Interviewer: A glutamate sits on a helix in the middle of this site, flanked by leucine and isoleucine. The target is a HAD domain-containing protein from Delftia: MQAVATPPRGLLLLDIDDVLCLSNPFSVYHARGALSRPNDETKDEPKDIWKKLFHAEAVAALQELMAECRPLVVLTSSWLEIMDRQHFVEVFRRTGLGAVAEALHPYWDAPAGLGVSRQVAIARWLEAHHRGEPLLILDDLRSGESLVESEWDAAGHQILCAVDQGFHHGLLPPAIRALRTPYVRPAYW

The starting nanobody, numbered sequentially, is: QVQLQESGGGSVQAGGSLTLSCAASGYTDGIIAMGWFRQAPGKENEGVAAIYIFRRYTTYADSVKGRFTISRDNAKDTVYLRMNSLKPEDTAIYYCASKVRFRSSGFVFDYWGQGTQVTVSS

How does it meet that glutamate?

Designer: Binder K99 forms a salt bridge with it, target E81, while binder I32, Y52 and F107 pack against it. Every structure and binding verdict here comes from computation, not experiment. Mutations are always in the binder, and the residues they touch are the target's.

Interviewer: In CDR2, Y52 touches E81 and hydrogen-bonds to the G113 backbone. In CDR3, F107 touches E81, A112 and G115. Is Y52->V with F107->L deleterious?

Designer: Yes, severely, by prediction. No reliable pose emerges, so losing aromatic bulk is only a possible explanation.

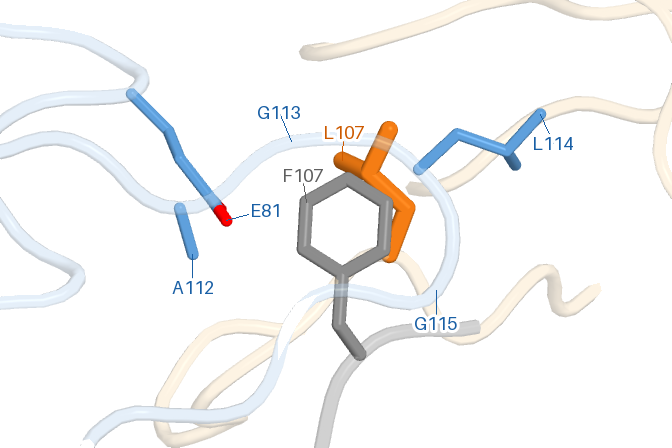
F107->L near target E81 and A112 to G115, with old side chains gray, new ones orange and target residues blue. Dashes in these pictures mark polar contacts in a single prediction; some don't hold up in repeat predictions, and the text doesn't count them.

Interviewer: I32, in CDR1, touches E81 and I82. F102, in CDR3, touches V28, Y29, S78 and W79. Should I32->Y with F102->I go into affinity maturation?

Designer: No, it seems to undermine predicted binding. Y32 trades E81 for Y29, and I102 trades W79 for E81 and I82. That reshuffling doesn't reveal which mutation hurts.

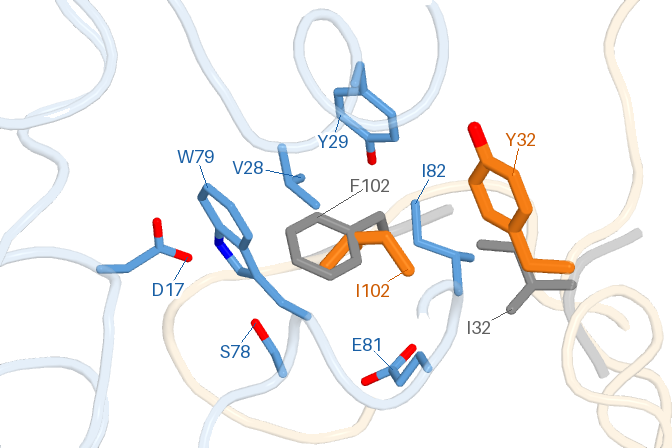
F102->I and I32->Y around target V28, Y29, W79, E81 and I82.

Interviewer: At those same CDR3 phenylalanines, would F102->H with F107->Y be preferred?

Designer: Yes, it is predicted to bind better and becomes the working design. H102 only grazes Y29, while Y107 leaves E81 and lies along A112, G115, V116 and S117. A polar-tipped ring may suit that loop, though neither mutation is isolated.

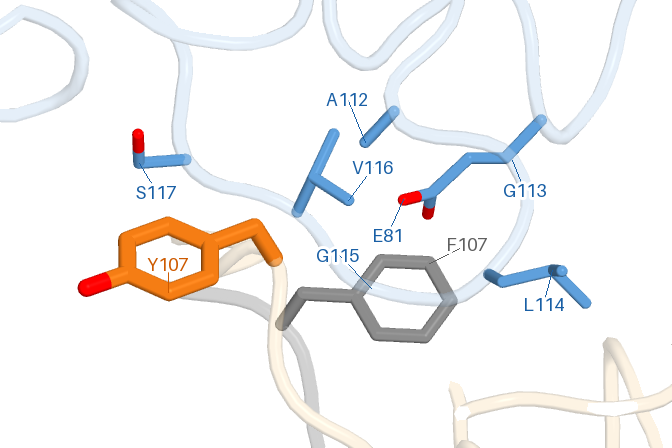
F107->Y beside target E81 and A112 to S117.

Interviewer: R55, in CDR2, hydrogen-bonds to the L80 backbone, touches I82, M83, D84 and W108, and salt-bridges D109. H102 grazes Y29. Is R55->N with H102->F stronger, weaker or unchanged?

Designer: Much weaker, as modelled, with no dependable pose. Asparagine lacks arginine's reach and charge, which may contribute.

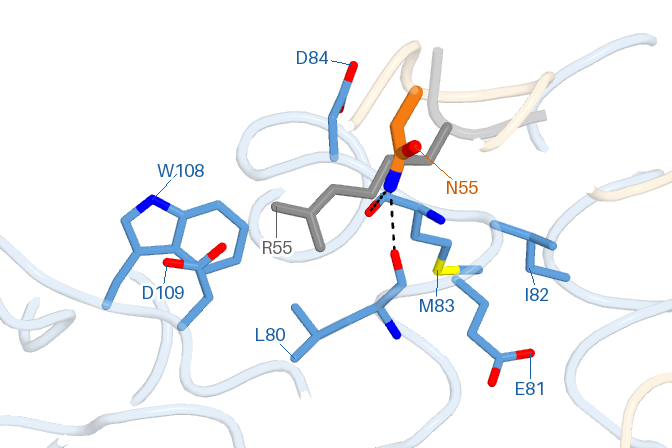
R55->N near target L80 to D84, W108 and D109.

Interviewer: Take R55->N again, with R103->Y in CDR3, where arginine hydrogen-bonds to the S23 backbone. What happens to affinity?

Designer: Predicted affinity falls sharply. N55 keeps only the L80 bond, and Y103 just brushes S78 and E81. Losing both arginines' polar contacts plausibly costs this variant.

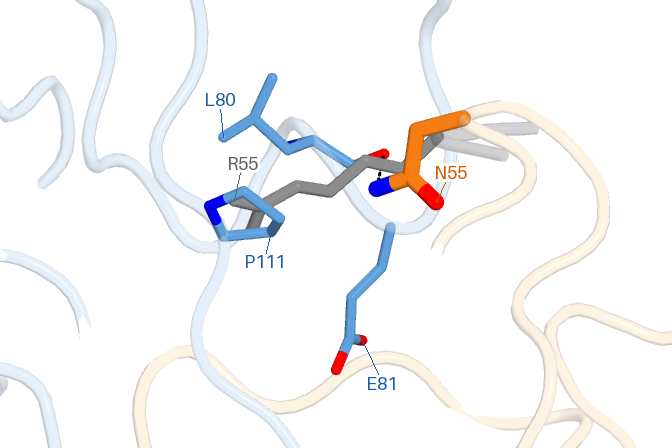
R55->N near target L80, E81 and P111, with the old binder laid onto the new pose.

Interviewer: CDR3's K99 pairs with E81, and H102 skims Y29. Is K99->R with H102->F deleterious?

Designer: Yes, the prediction worsens. R99 keeps the salt bridge and F102 still only skims Y29, so those contacts don't explain it.

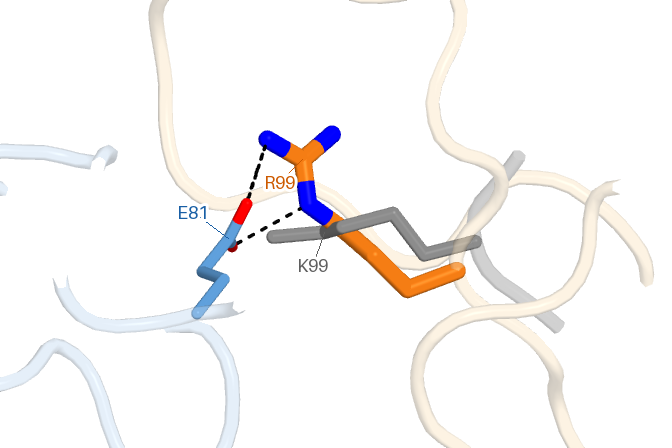
K99->R beside target E81.

Interviewer: R55 reaches D109, K99 pairs with E81, R101 touches Y29, and Y107 lines the A112 to S117 loop. Should R55->N, K99->R, R101->N and Y107->G advance together?

Designer: Yes, they seem to boost predicted binding, and all four enter the working design. The pose shifts. N55 hydrogen-bonds to the L80 and M83 backbones, R99 holds E81, N101 has no steady contact, and G107 grazes the loop. Binder H102 gains V28 and a bond to the S78 backbone. Removing bulk may let the nanobody reseat. N55 and R99 both appeared in losing variants, so context evidently matters.

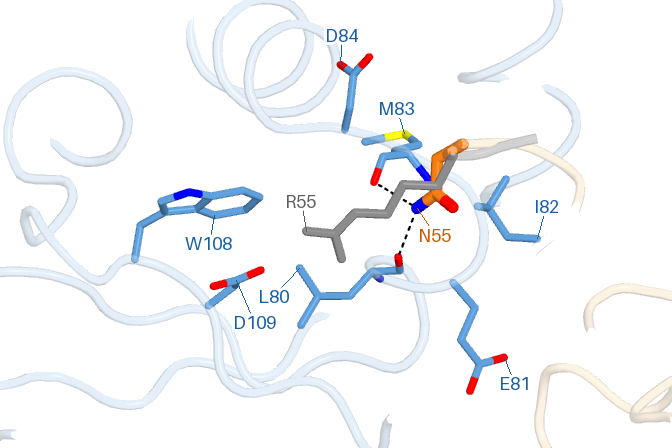
R55->N near target L80 to D84, W108 and D109.

Interviewer: I32 now touches I82, CDR2's F54 touches Y29 and I82, N55 bonds to helix-end backbone, and CDR3's S105 bonds to E145. Would I32->L, F54->Y, N55->E and S105->H be preferred?

Designer: No, the working design is predicted to bind far better. The pose moves, L32 adds Y29, Y54 packs against R32, and H105 meets R118 and S143. E55 loses its backbone bonds and lies near D84, so repulsion is a likely contributor.

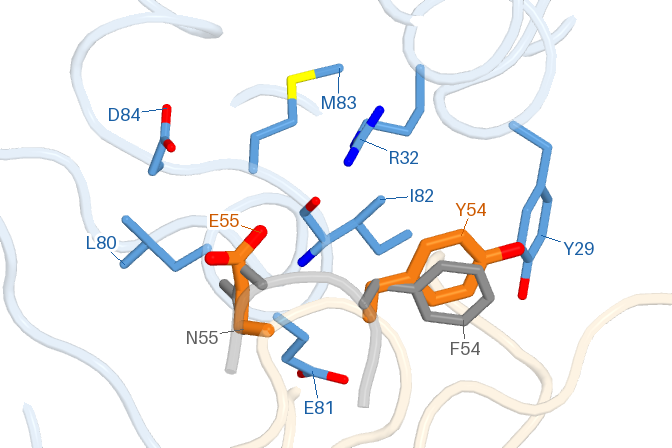
N55->E and F54->Y around target Y29, R32, I82 and D84.

Interviewer: N55 still bonds to L80 and M83, and S105 to E145. Which bin takes N55->L with S105->D: stronger, weaker or unchanged?

Designer: Stronger, by prediction, and both are carried forward. L55 packs along E81, I82, M83 and D84. D105 touches S117 and R118 and hydrogen-bonds to the R118 backbone. Leucine probably suits the nonpolar side chains there, and aspartate is a good acceptor for a backbone amide. They share the credit.

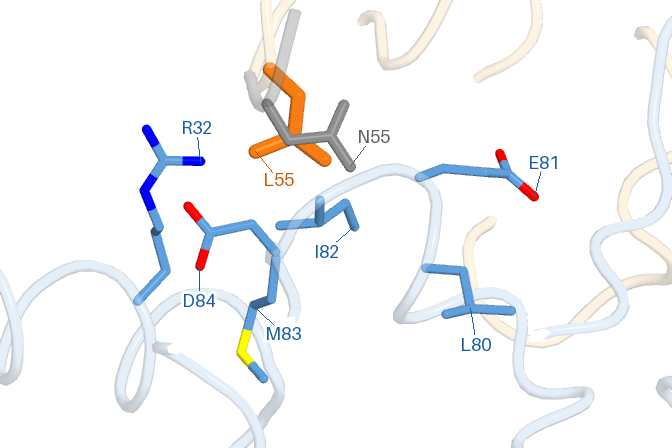
N55->L beside target R32 and L80 to D84.

Interviewer: F54 touches Y29, R32 and I82, and L55 covers E81 to D84. Tell me what F54->H with L55->D does to affinity.

Designer: It lowers predicted affinity greatly. H54 retains only Y29, and D55 hardly reaches R32 and I82. Polar replacements apparently surrender the hydrophobic packing.

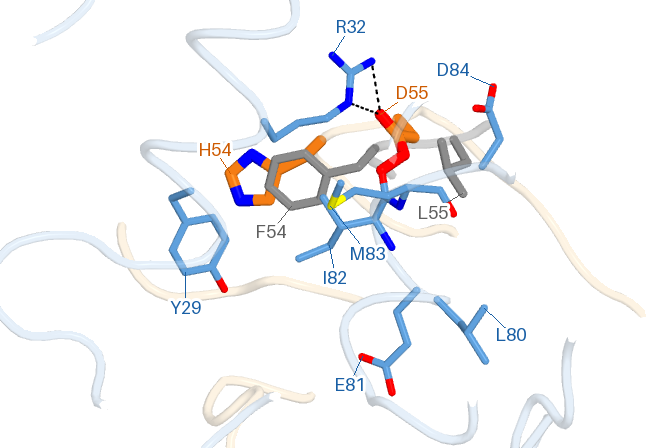
L55->D and F54->H around target Y29, R32, I82 and D84.

Interviewer: T59, in CDR2, brushes L114. R103 now salt-bridges D18 and D164. Is T59->Y with R103->K deleterious?

Designer: No, it is predicted to be about neutral, and the working design stays. Y59 packs against G113 and L114. K103 loses both bridges but bonds to S23. Gains may offset losses, or those bridges may matter little.

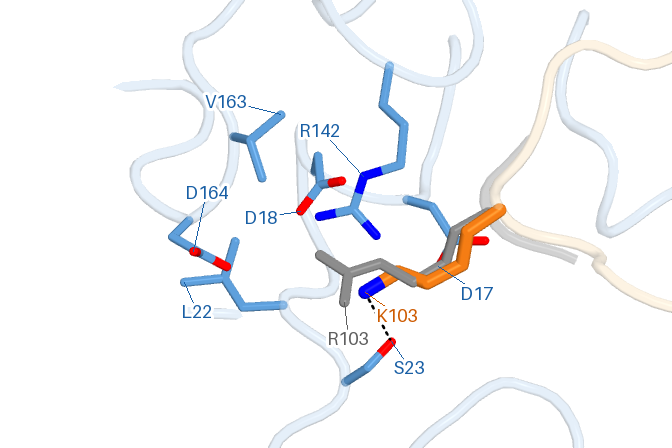
R103->K among target D17, D18, S23, R142 and D164.

Interviewer: D105 bonds to R118, and G107 skims A112 to V116. Should D105->T with G107->F go into maturation?

Designer: No, predicted binding suffers badly, and no trustworthy pose results. Phenylalanine fitted at 107 originally, but the shifted arrangement may lack room, and threonine drops the charge at 105.

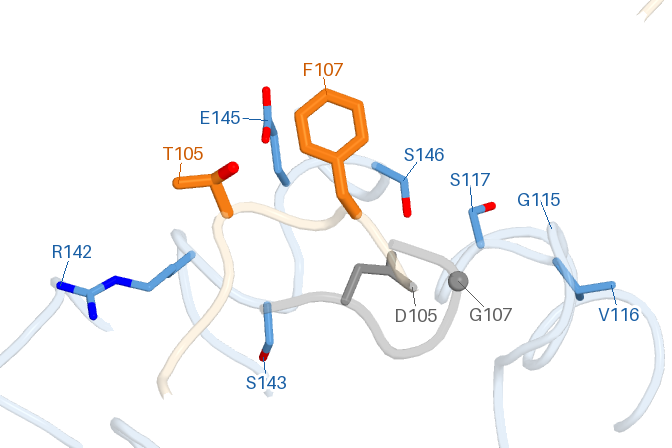
D105->T and G107->F near target G115 to S117, S143 and E145, with the variant laid onto the earlier pose.

Interviewer: With F54 against Y29, R32 and I82, and G107 beside the loop, would F54->L with G107->I be preferred?

Designer: No, the working design is far ahead in predicted binding. L54 stops packing on Y29 and R32. I107 touches E81, A112 and G113, while binder F37 loses L114. Lost ring packing and added bulk could both contribute.

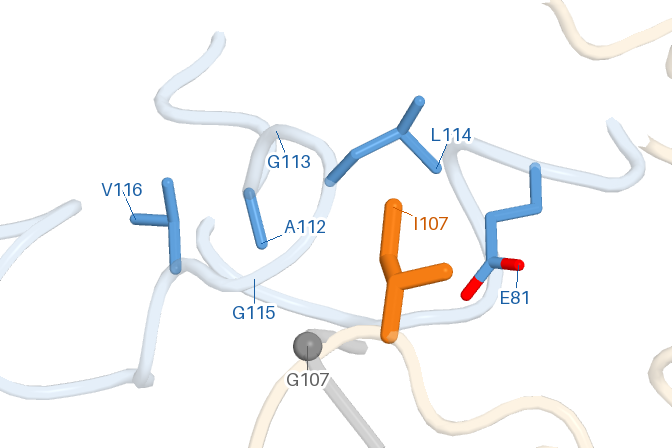
G107->I beside target E81 and A112 to V116.

Interviewer: CDR1's G30 grazes Y29, I32 touches E81 and I82, F54 spans Y29 to I82, and CDR2's Y57 brushes L80 and E81. How would you sort G30->F, I32->Y, F54->W and Y57->D?

Designer: As a predicted weaker binder. F30 picks up Y29 as W54 loses it, Y32 keeps the same partners, and D57 has no lasting contact. Bigger rings seem to add little, but the culprit is unclear.

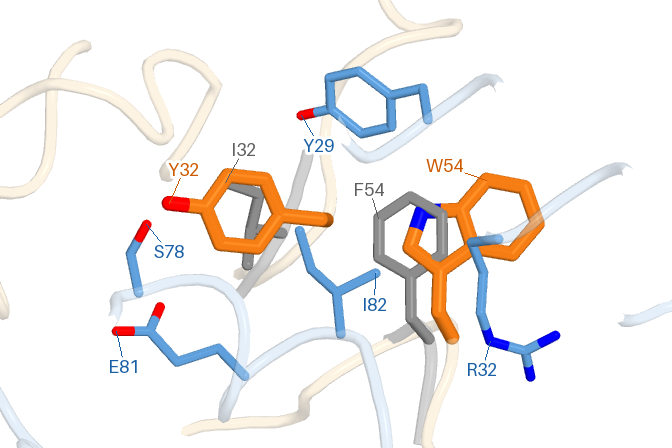
F54->W and I32->Y around target Y29, R32, E81 and I82.

Interviewer: In CDR3, G106 skims E81 and A112 to L114, and F109 grazes L114. What does G106->I with F109->V do to affinity?

Designer: It lowers it, in the model. I106 makes no steady contact, though V109 packs against L114. Glycine's flexibility may help the loop settle.

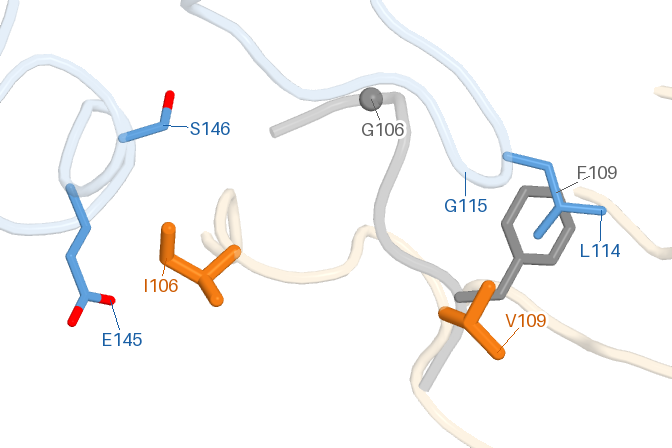
G106->I and F109->V near target L114, G115, E145 and S146, with the old binder laid onto the new pose.

Interviewer: H102 touches V28 and Y29 and bonds to S78, while D105 holds R118. Is H102->I with D105->Y deleterious?

Designer: Yes, heavily so in the prediction. I102 keeps those contacts and adds I82, but Y105 abandons R118 for R142 and E145. That lost bond is the likelier cause.

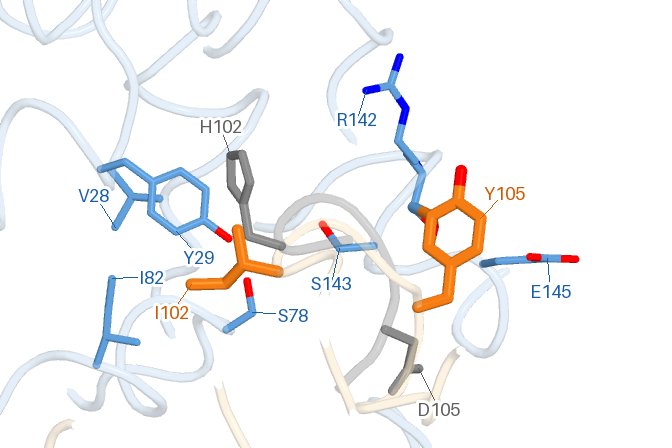
H102->I and D105->Y around target V28, Y29, S78, R142 and E145.

Interviewer: Y52 touches E81, and D105 sits against S117 and R118. Should Y52->V with D105->G advance?

Designer: No, predicted binding drops steeply. V52 still touches E81, while G105 loses the bond and merely brushes R118, R142 and S143. This again suggests aspartate matters, although Y52->V also featured in an earlier large loss.

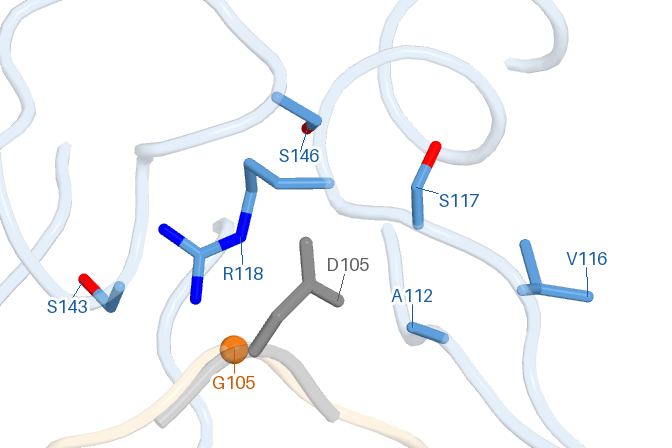
D105->G near target S117, R118 and S143.

Interviewer: Which design is best overall?

Designer: The one carrying R55->L, K99->R, R101->N, F102->H, S105->D and F107->G. It has a confident modelled interface and is predicted to bind far better than the start: QVQLQESGGGSVQAGGSLTLSCAASGYTDGIIAMGWFRQAPGKENEGVAAIYIFLRYTTYADSVKGRFTISRDNAKDTVYLRMNSLKPEDTAIYYCASRVNHRSDGGVFDYWGQGTQVTVSS

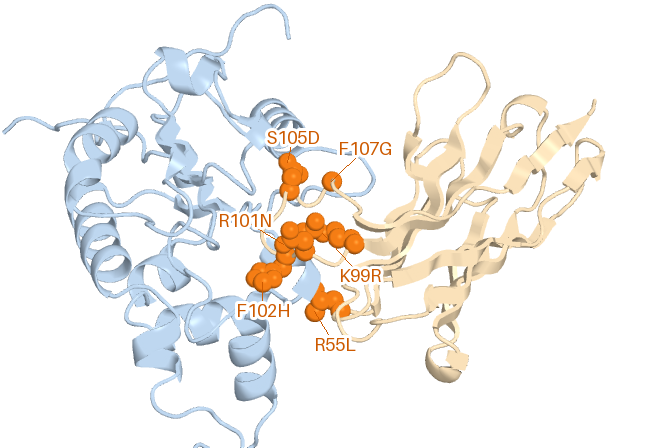
The final complex, target pale blue and binder pale orange, with side chains changed from the start as orange spheres.

Interviewer: What does this target want from a binder?

Designer: The predictions favor surrounding target E81 and I82 with a positive charge at binder 99 and packing from I32, Y52, F54 and L55. In CDR3, they favor histidine at 102 against V28 and Y29, a basic residue at 103 near the target's aspartates, and aspartate at 105 for the R118 backbone. Glycines at 106 and 107 suit the final pose, with framework F37 against target L114. They disfavor acids at 55, near target D84, and variants that replace F54, shrink Y52, remove D105 or enlarge those glycines. Every variant combines mutations, so each preference remains an inference.